The target is a thioredoxin from Eubacteriaceae: MKQFRDISDIKEAICQDNFFILVFSSSNCNVCISVKENIQHLLNKYPYLNFYQVPIDELPAASGDFLVFTVPTVALFHQGKEVYRASRFIPFKELEDKILFYNENL

The starting design is a minibinder of 65 residues: NDDDEEEDALFDRAFRNAKRVRDDGDRYLLPEAFNIFKRLIRYMDDEEAKAAESQYKEFLKKIFQ

The predicted pose of the binder on its target:
């Protein structure tokens, strides 16, 4: 799982990526730990899906760039567009349904 | 469970409203954006709310800078 320390590095890394998840987290967020573990399971099932972690407490400007108002926030991107978002309590069945749908349309 | 659905819908509205303000310049929506934010923090404990206020300030910086 990639973790970013500079917002320009985030934008550079996702610039050419057409199927990925961003997870917005903080260092004092226990729920974020279980969210990251569940997403790792999803990565194992979907070989074209990439996963990036954004530490909002270290990169507060990312909150404004991605319109994040709480952690954890999970956002799914397909072909440069955000197609799904969930915050605080992540419904992983719904997230996987969206991953499956867009995986068929790469 | 009804509270979960209302909360999820409120976060979705917060995102869509903020996106219109930031991306489309619809600043007339700022009073609604603030009202939604105040409703969101009612679901949060004190530490969550403090962090959310900091994150909302980052949104405002994007709008006014």
């Amino acid at each position: 799982m990639k973790q970013f320390r500079d917002i320009s590095d985030i934008k550079e890394a996702i610039c050419q990526d057409n199927f990925f998840i961003l997870v917005f987290s903080s260092s004092n967020c226990n729920v974020c730990i279980s969210v990251k573990e569940n997403i790792q399971h999803l990565l194992n099932k979907y070989p074209y899906l990439n996963f990036y972690q954004v530490p909002i407490d270290e990169l507060p400007a990312a909150s404004g760039d991605f319109l994040v108002f709480t952690v954890p926030t999970v956002a799914l991107f397909h072909q440069g567009k955000e197609v799904y978002r969930a915050s605080r309590f992540i419904p992983f069945k719904e997230l996987e349904d969206k991953i499956l749908f867009y995986n068929e349309n790469l | 469970n009804d509270d979960d659905e209302e909360e999820d819908a409120l976060f979705d509205r917060a995102f869509r409203n903020a996106k219109r303000v930031r991306d489309d310049g619809d600043r007339y929506l700022l009073p609604e954006a603030f009202n939604i934010f105040k409703r969101l923090i009612r679901y949060m404990d004190d530490e969550e709310a403090k962090a959310a206020e900091s994150q909302y300030k980052e949104f405002l910086k994007k709008i006014f800078q």

The site centres on a target loop, L67 to T70, that presents the hydrophobic side chains of L67 and F69. It is flanked by a helical stretch containing target P60, S63, G64 and D65, and by a strand and loop containing target R85, R88 and F89. The binder meets this surface mainly with helices 1 and 3.

All structures and effects on binding described here come from computation, and none has been measured. Each variant is compared with the template, meaning the best design so far. Swaps are always in the binder, and target residues are marked as such.

## E48→L

In helix 3, E48 forms a salt bridge with target R88. What happens when leucine takes its place?

Prediction: The variant is expected to be a weaker binder, so the template stays. It has no reliable modelled position on the target. A likely cause is that leucine cannot pair with the arginine's positive charge.

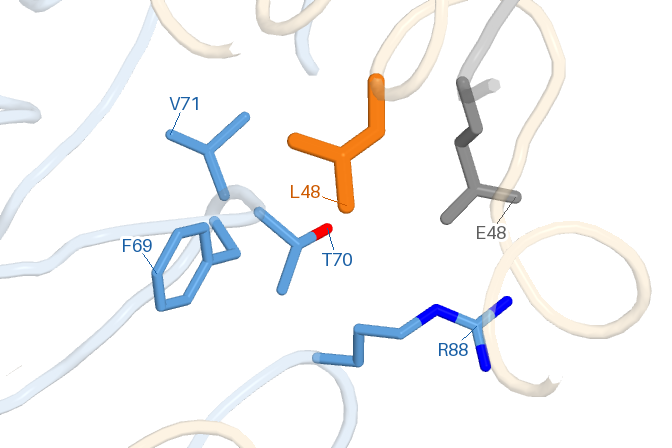
E48→L laid onto the template's pose near target T70 and R88, with the old side chain gray, the new one orange and target residues blue. The close-ups each come from a single predicted structure, whose polar contacts are dashed; only those that persist from model to model count as bonds in the text.

## E58→Q

E58 in helix 3 rests against target P60 and S63. Does it matter if it becomes glutamine, similar in shape but neutral?

Prediction: Binding is expected to be about the same, and the swap is not kept. Q58 still meets target P60, though no longer S63. The glutamate has no salt bridge here, which may be why its charge is dispensable.

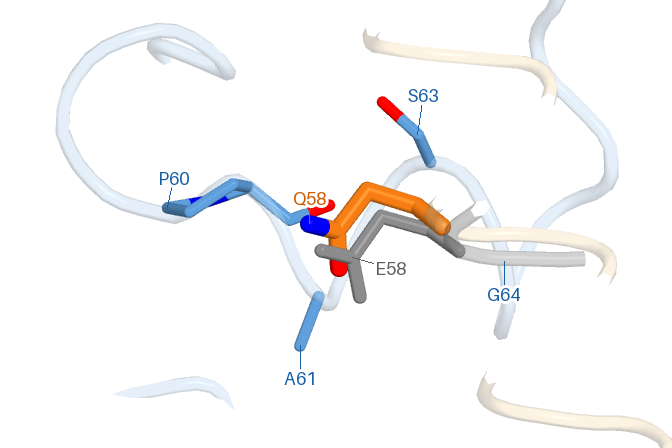
E58→Q beside target P60 and S63.

## E48→M/E58→A

E48 pairs with target R88, while E58 lies against target P60 and S63. What if they become methionine and alanine, respectively?

Prediction: A weaker binder is expected, and both glutamates stay. The arrangement of the complex becomes uncertain. Loss of the E48 salt bridge is a plausible cause, as with leucine, but the alanine may also contribute.

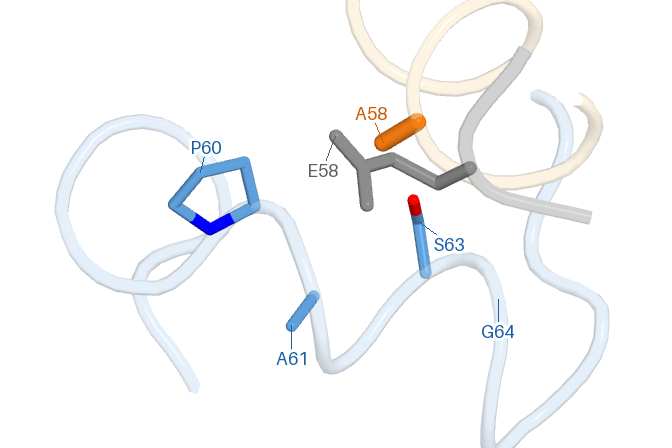
E58→A with target P60, A61, S63 and G64.

## F15→E

The ring of F15, in helix 1, lies against target L67 and R85. How does glutamate fare there?

Prediction: This is expected to be a weaker binder, and F15 is retained. No dependable binding geometry emerges. Although glutamate could in principle pair with target R85, it is probably a poor substitute for a ring that covers the hydrophobic target L67.

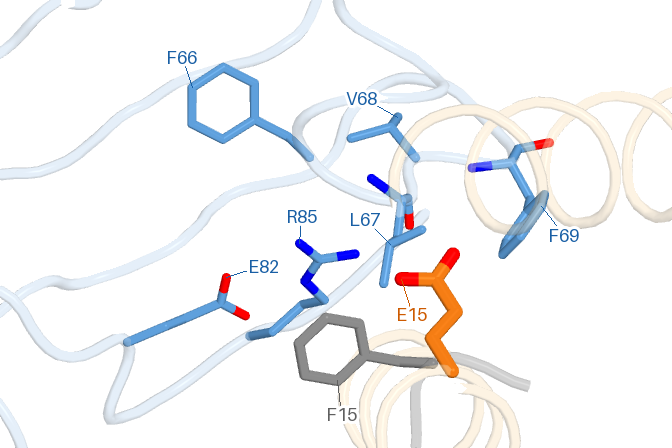
F15→E laid onto the template's pose, near target L67, E82 and R85.

## E7→K/K19→M

In helix 1, E7 makes a salt bridge with target R88 and K19 touches target L67. What comes of reversing the first charge and removing the second?

Prediction: The pair is expected to give a weaker binder and is dropped. Where the variant sits is unclear. K7 may be repelled by target R88, but its effect cannot be separated from that of M19.

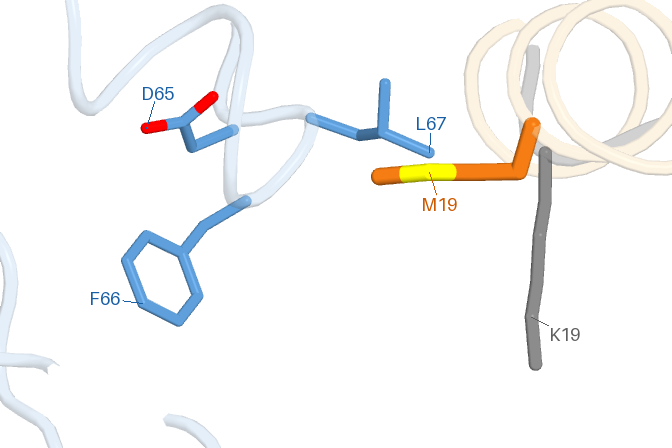
K19→M laid onto the template's pose, beside target D65, F66 and L67.

## A52→V/F59→I

In helix 3, A52 only grazes target F69, whereas F59 sits against both target L67 and F69. How do valine at 52 and isoleucine at 59 compare?

Prediction: Weaker binding is expected, so the template is unchanged. The variant cannot be placed with confidence. Both new side chains branch close to the backbone, which may suit the helix or its packing poorly, though neither can be blamed alone.

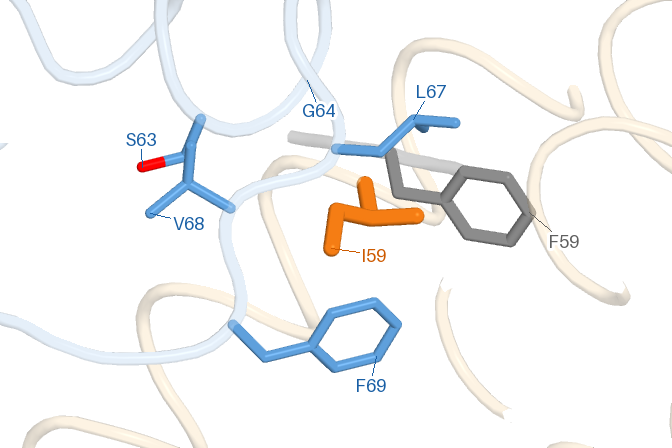
F59→I facing target L67 and F69.

## K62→W

K62 in helix 3 lies along target G64 and D65 and forms a salt bridge with the latter. What does tryptophan do in its place?

Prediction: It is expected to make a weaker binder, and lysine stays. The modelled complex is too uncertain to show new contacts. The lost charge pair, the bulk of the ring, or both could be responsible.

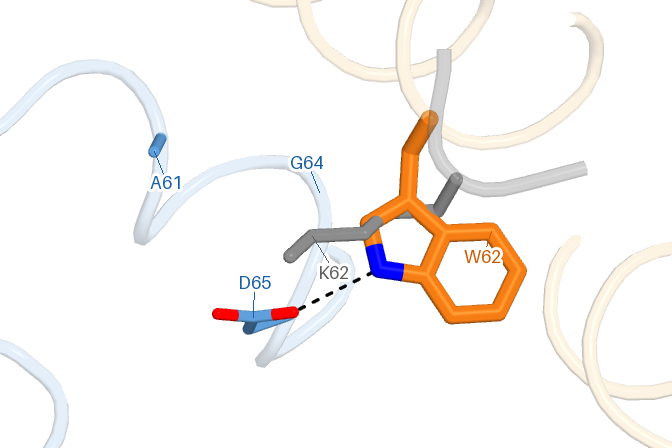
K62→W near target A61, G64 and D65.

## E48→Q

Glutamine resembles E48, a salt-bridge partner of target R88, in size and polarity. How does the design respond to this swap?

Prediction: The expectation is a weaker binder, with no well-defined placement, and E48 remains. Glutamine can still form hydrogen bonds, so this result and the leucine one suggest that the present template relies on the negative charge itself.

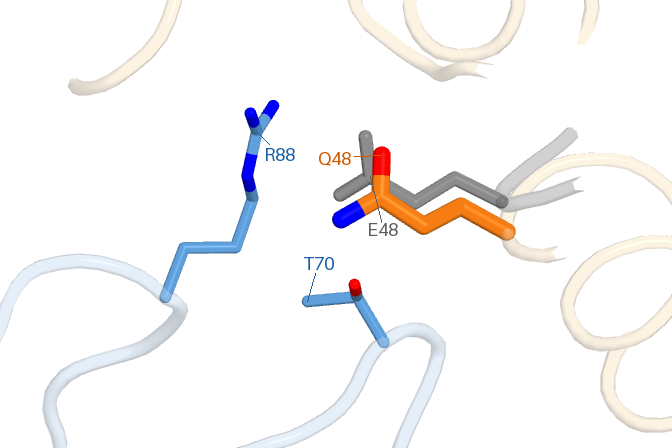
E48→Q with target T70 and R88.

## A14→L/Q55→A

A14 in helix 1 scarcely reaches target F69. Q55 in helix 3 contacts target I56, S63 and F69 and hydrogen bonds to the backbone of target T70. What follows from enlarging the first and shrinking the second?

Prediction: This variant is expected to be a far stronger binder and becomes the template. L14 now presses against target F69, while A55 keeps only the contact with that ring. Better hydrophobic enclosure of the ring may outweigh the lost hydrogen bond, or removing glutamine may let the helices settle closer. The share of each swap is unknown.

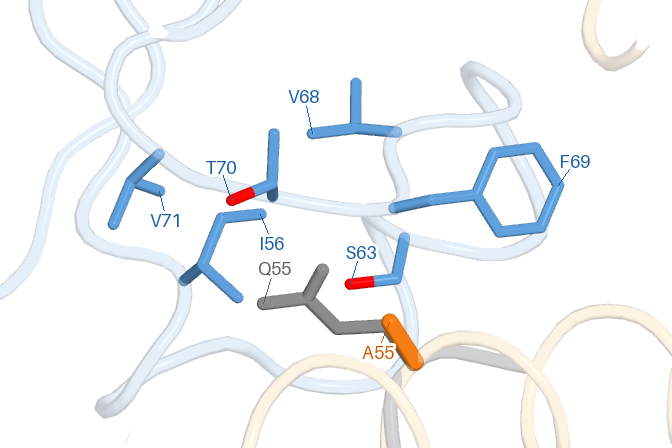
Q55→A among target I56, S63, F69 and T70.

## A52→F

A52 still makes only glancing contact with target F69. What is the effect of phenylalanine here?

Prediction: A stronger binder is expected, and F52 joins the template. Both F52 and F11 now lie against target F69, so added aromatic packing is a likely reason. Other contacts shift too: D4 and D8 gain salt bridges to target R88 as E48 loses its own, F11 leaves target S87, and R22 loses its hydrogen bond to the backbone of target G64.

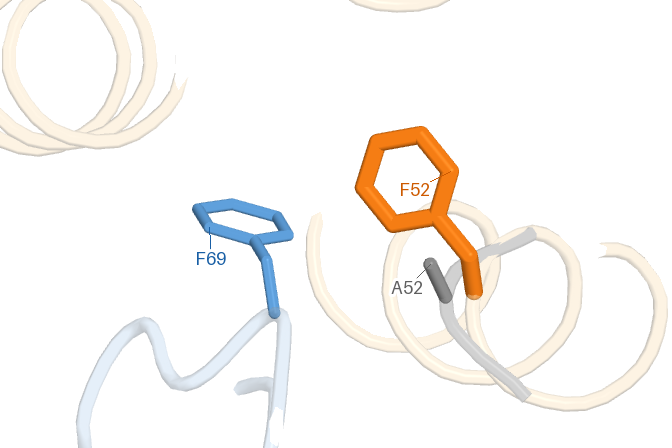
A52→F next to target F69.

## R22→H

R22 in helix 1 hydrogen bonds to the backbone of target D65 and leans on target L67. What changes with histidine?

Prediction: The variant is expected to be a comparable binder, and the template keeps R22. H22 retains the contact with target L67 but not the hydrogen bond, which suggests that the bond adds little.

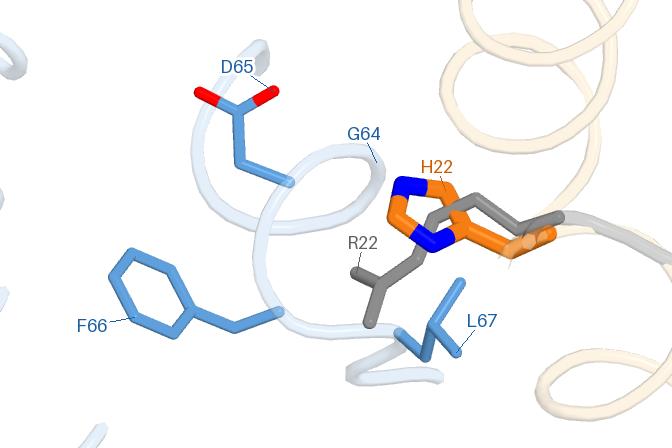
R22→H beside target D65 and L67.

## D4→A/L14→M

D4 in helix 1 pairs with target R88 and touches target F89, while L14 meets target F69. What if they become alanine and methionine, respectively?

Prediction: Together they are expected to yield a weaker binder, and neither is kept. A4 has no lasting contact with the target, whereas M14 still reaches target F69. This points to the loss of D4's interactions, although methionine may also fit less well than leucine.

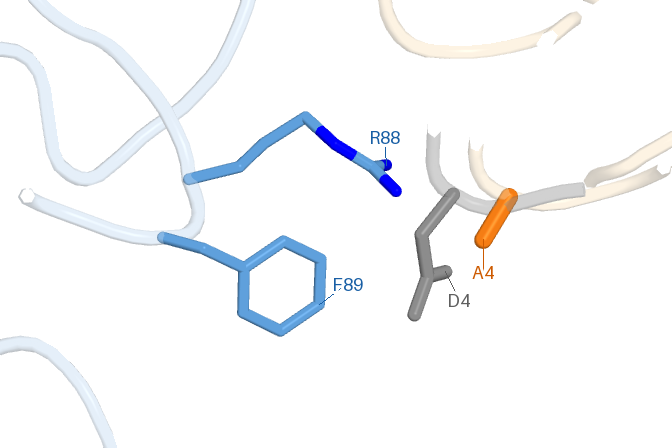
D4→A near target R88 and F89.

## F11→K

From helix 1, F11 spans target F69, T70 and R88. How does lysine behave in this spot?

Prediction: Lysine is expected to give a weaker binder, so F11 stays. The ring's contacts disappear and a positive charge lands near target R88, both probably at a cost. Elsewhere, E7 stops resting against that arginine, and Y56 gains a contact with target F69.

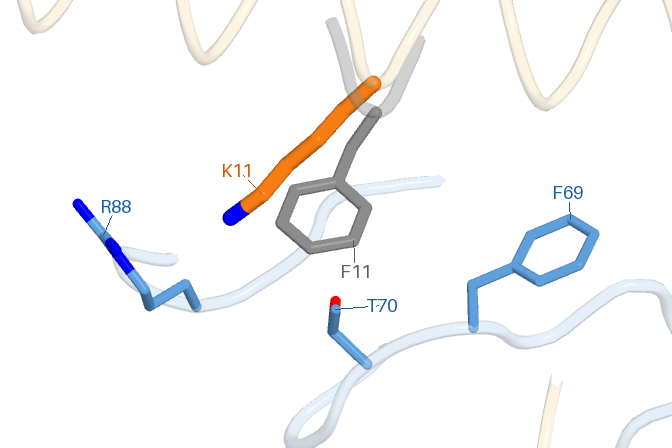
F11→K with target F69, T70 and R88.

## D8→Y

D8 in helix 1 is one of the acids paired with target R88. What results from exchanging it for tyrosine?

Prediction: The result is expected to be a weaker binder and is set aside. Y8 merely brushes target A86, S87 and F89. Target R88 also loses its salt bridge with D4 and its packing with E7. E48 pairs with the arginine again and Y56 meets target F69, but these gains apparently do not make up for the disruption along helix 1.

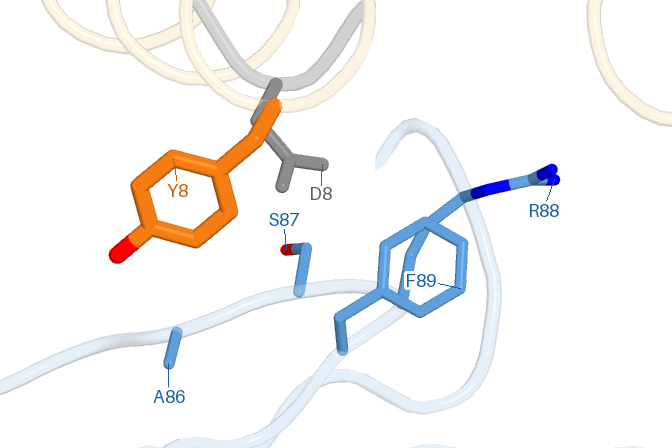
D8→Y alongside target A86, S87, R88 and F89.

## A18→G

A18 in helix 1 tucks its methyl group against target L67 and F69. Does removing that group make a difference?

Prediction: A far weaker binder is expected, and A18 is retained. The variant finds no trustworthy position on the target. Glycine probably leaves a gap in the hydrophobic centre of the interface, and its flexibility may also destabilize the helix.

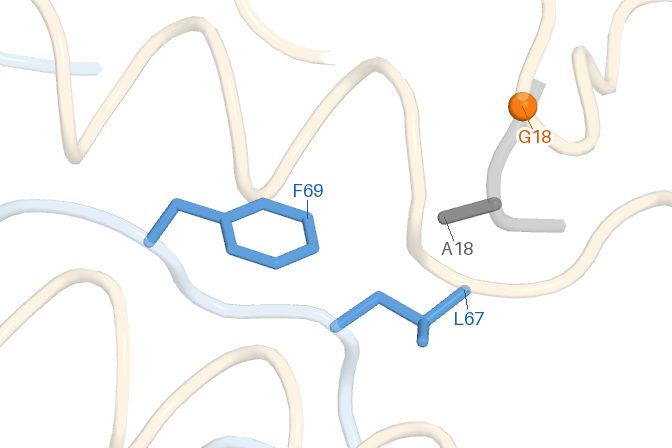
A18→G laid onto the template's pose, facing target L67 and F69.

## E7→I

E7 both lies against target R88 and forms a salt bridge with it. What happens with the nonpolar isoleucine?

Prediction: This variant is expected to be a stronger binder and is carried forward as the template. I7 keeps the close contact without the salt bridge. With D4 and D8 already supplying negative charge, a hydrophobic surface against the arginine's long side chain may be worth more than another acid.

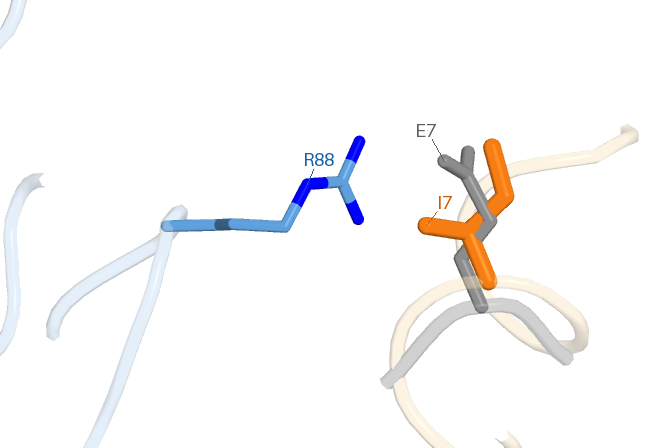
E7→I beside target R88.

## R22→I

R22 still touches target L67 and hydrogen bonds to the backbone of target D65. How does isoleucine compare at this position?

Prediction: No real change in binding is expected, and R22 stays. Like histidine, I22 keeps the contact with target L67 and gives up the hydrogen bond. Covering the leucine may be all that this position needs to do.

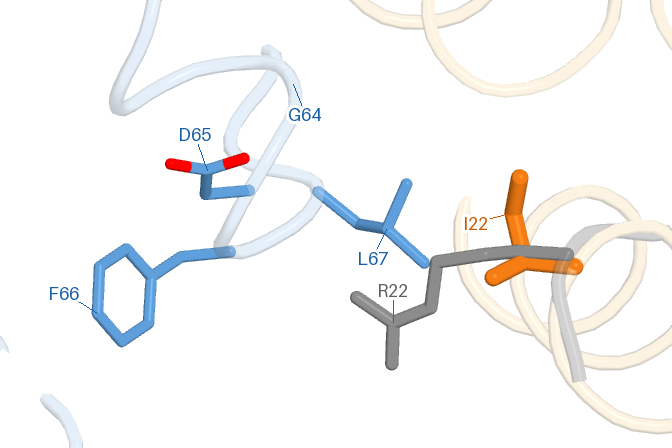
R22→I near target D65 and L67.

## F59→M

F59 covers part of target L67 and F69. What if a flexible methionine replaces its ring?

Prediction: The variant is expected to bind about as well as the template, which stays as it is. M59 reaches the same target residues, suggesting that hydrophobic contact matters more here than aromatic character.

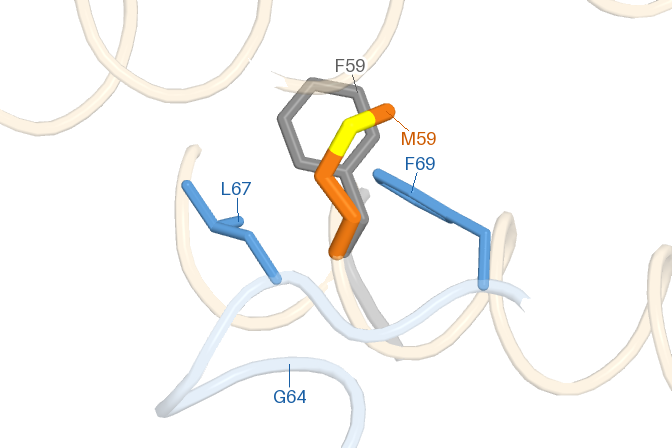
F59→M with target G64, L67 and F69.

## F11→Y/F59→Y

F11 contacts target F69, T70 and R88, and F59 contacts target L67 and F69. What does adding a hydroxyl to each ring do?

Prediction: A binder of similar strength is expected, and both phenylalanines remain. The tyrosines keep the same partners, although A55 loses contact with target F69 and E58 with target S63. The preserved ring packing probably explains the tolerance.

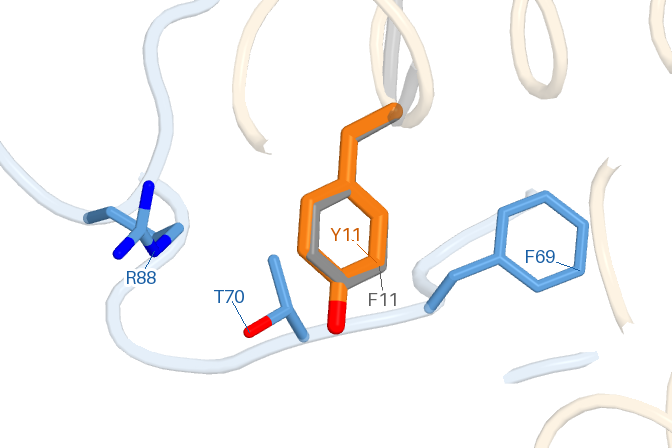
F11→Y among target F69, T70 and R88.

## The resulting design

The best design overall carries E7→I/A14→L/A52→F/Q55→A and is expected to be a far stronger binder than the starting design. Its interface is modelled with confidence.

Its sequence is: NDDDEEIDALFDRLFRNAKRVRDDGDRYLLPEAFNIFKRLIRYMDDEEAKAFESAYKEFLKKIFQ

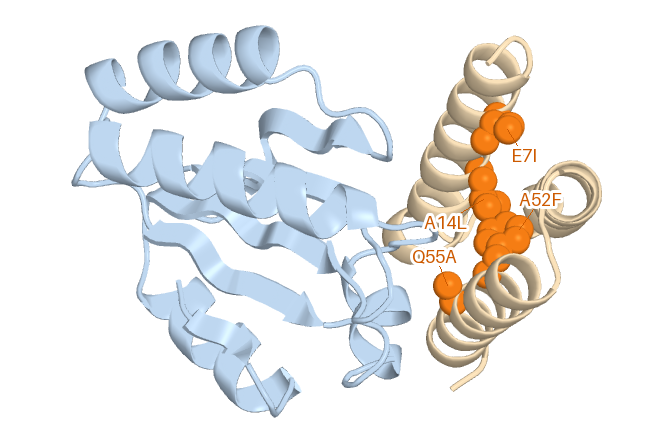
The whole final complex, with the target pale blue, the binder pale orange and the side chains that differ from the start as orange spheres.

## What does this target want from a binder?

The predictions chiefly favor a hydrophobic cover over target L67 and F69. Binder F11, L14, A18, F52, A55 and F59 surround the phenylalanine, while F15, A18, K19, R22 and F59 meet the leucine. Large nonpolar side chains suit positions 11, 15, 52 and 59, alanine suits 18, and leucine at 14 is favored together with alanine at 55. There is some latitude: methionine at 59, tyrosines at 11 and 59 together, histidine or isoleucine at 22, and glutamine at 58 all leave predicted binding about the same.

At the edges, the predictions favor complementary charges. Target R88 wants acidic partners, supplied at first by E7 and E48 and finally by D4 and D8. Once the latter pair is engaged, isoleucine is preferred to glutamate at 7. On the other flank, K62 pairs with target D65 and is preferred to tryptophan, even though it lies near the like-charged target K11 in the final model.

The predictions argue most strongly against glycine at 18. They also disfavor lysine at 11, glutamate at 15, and removing an acid that target R88 appears to depend on, such as E48 in the starting design or D8 once F52 is present.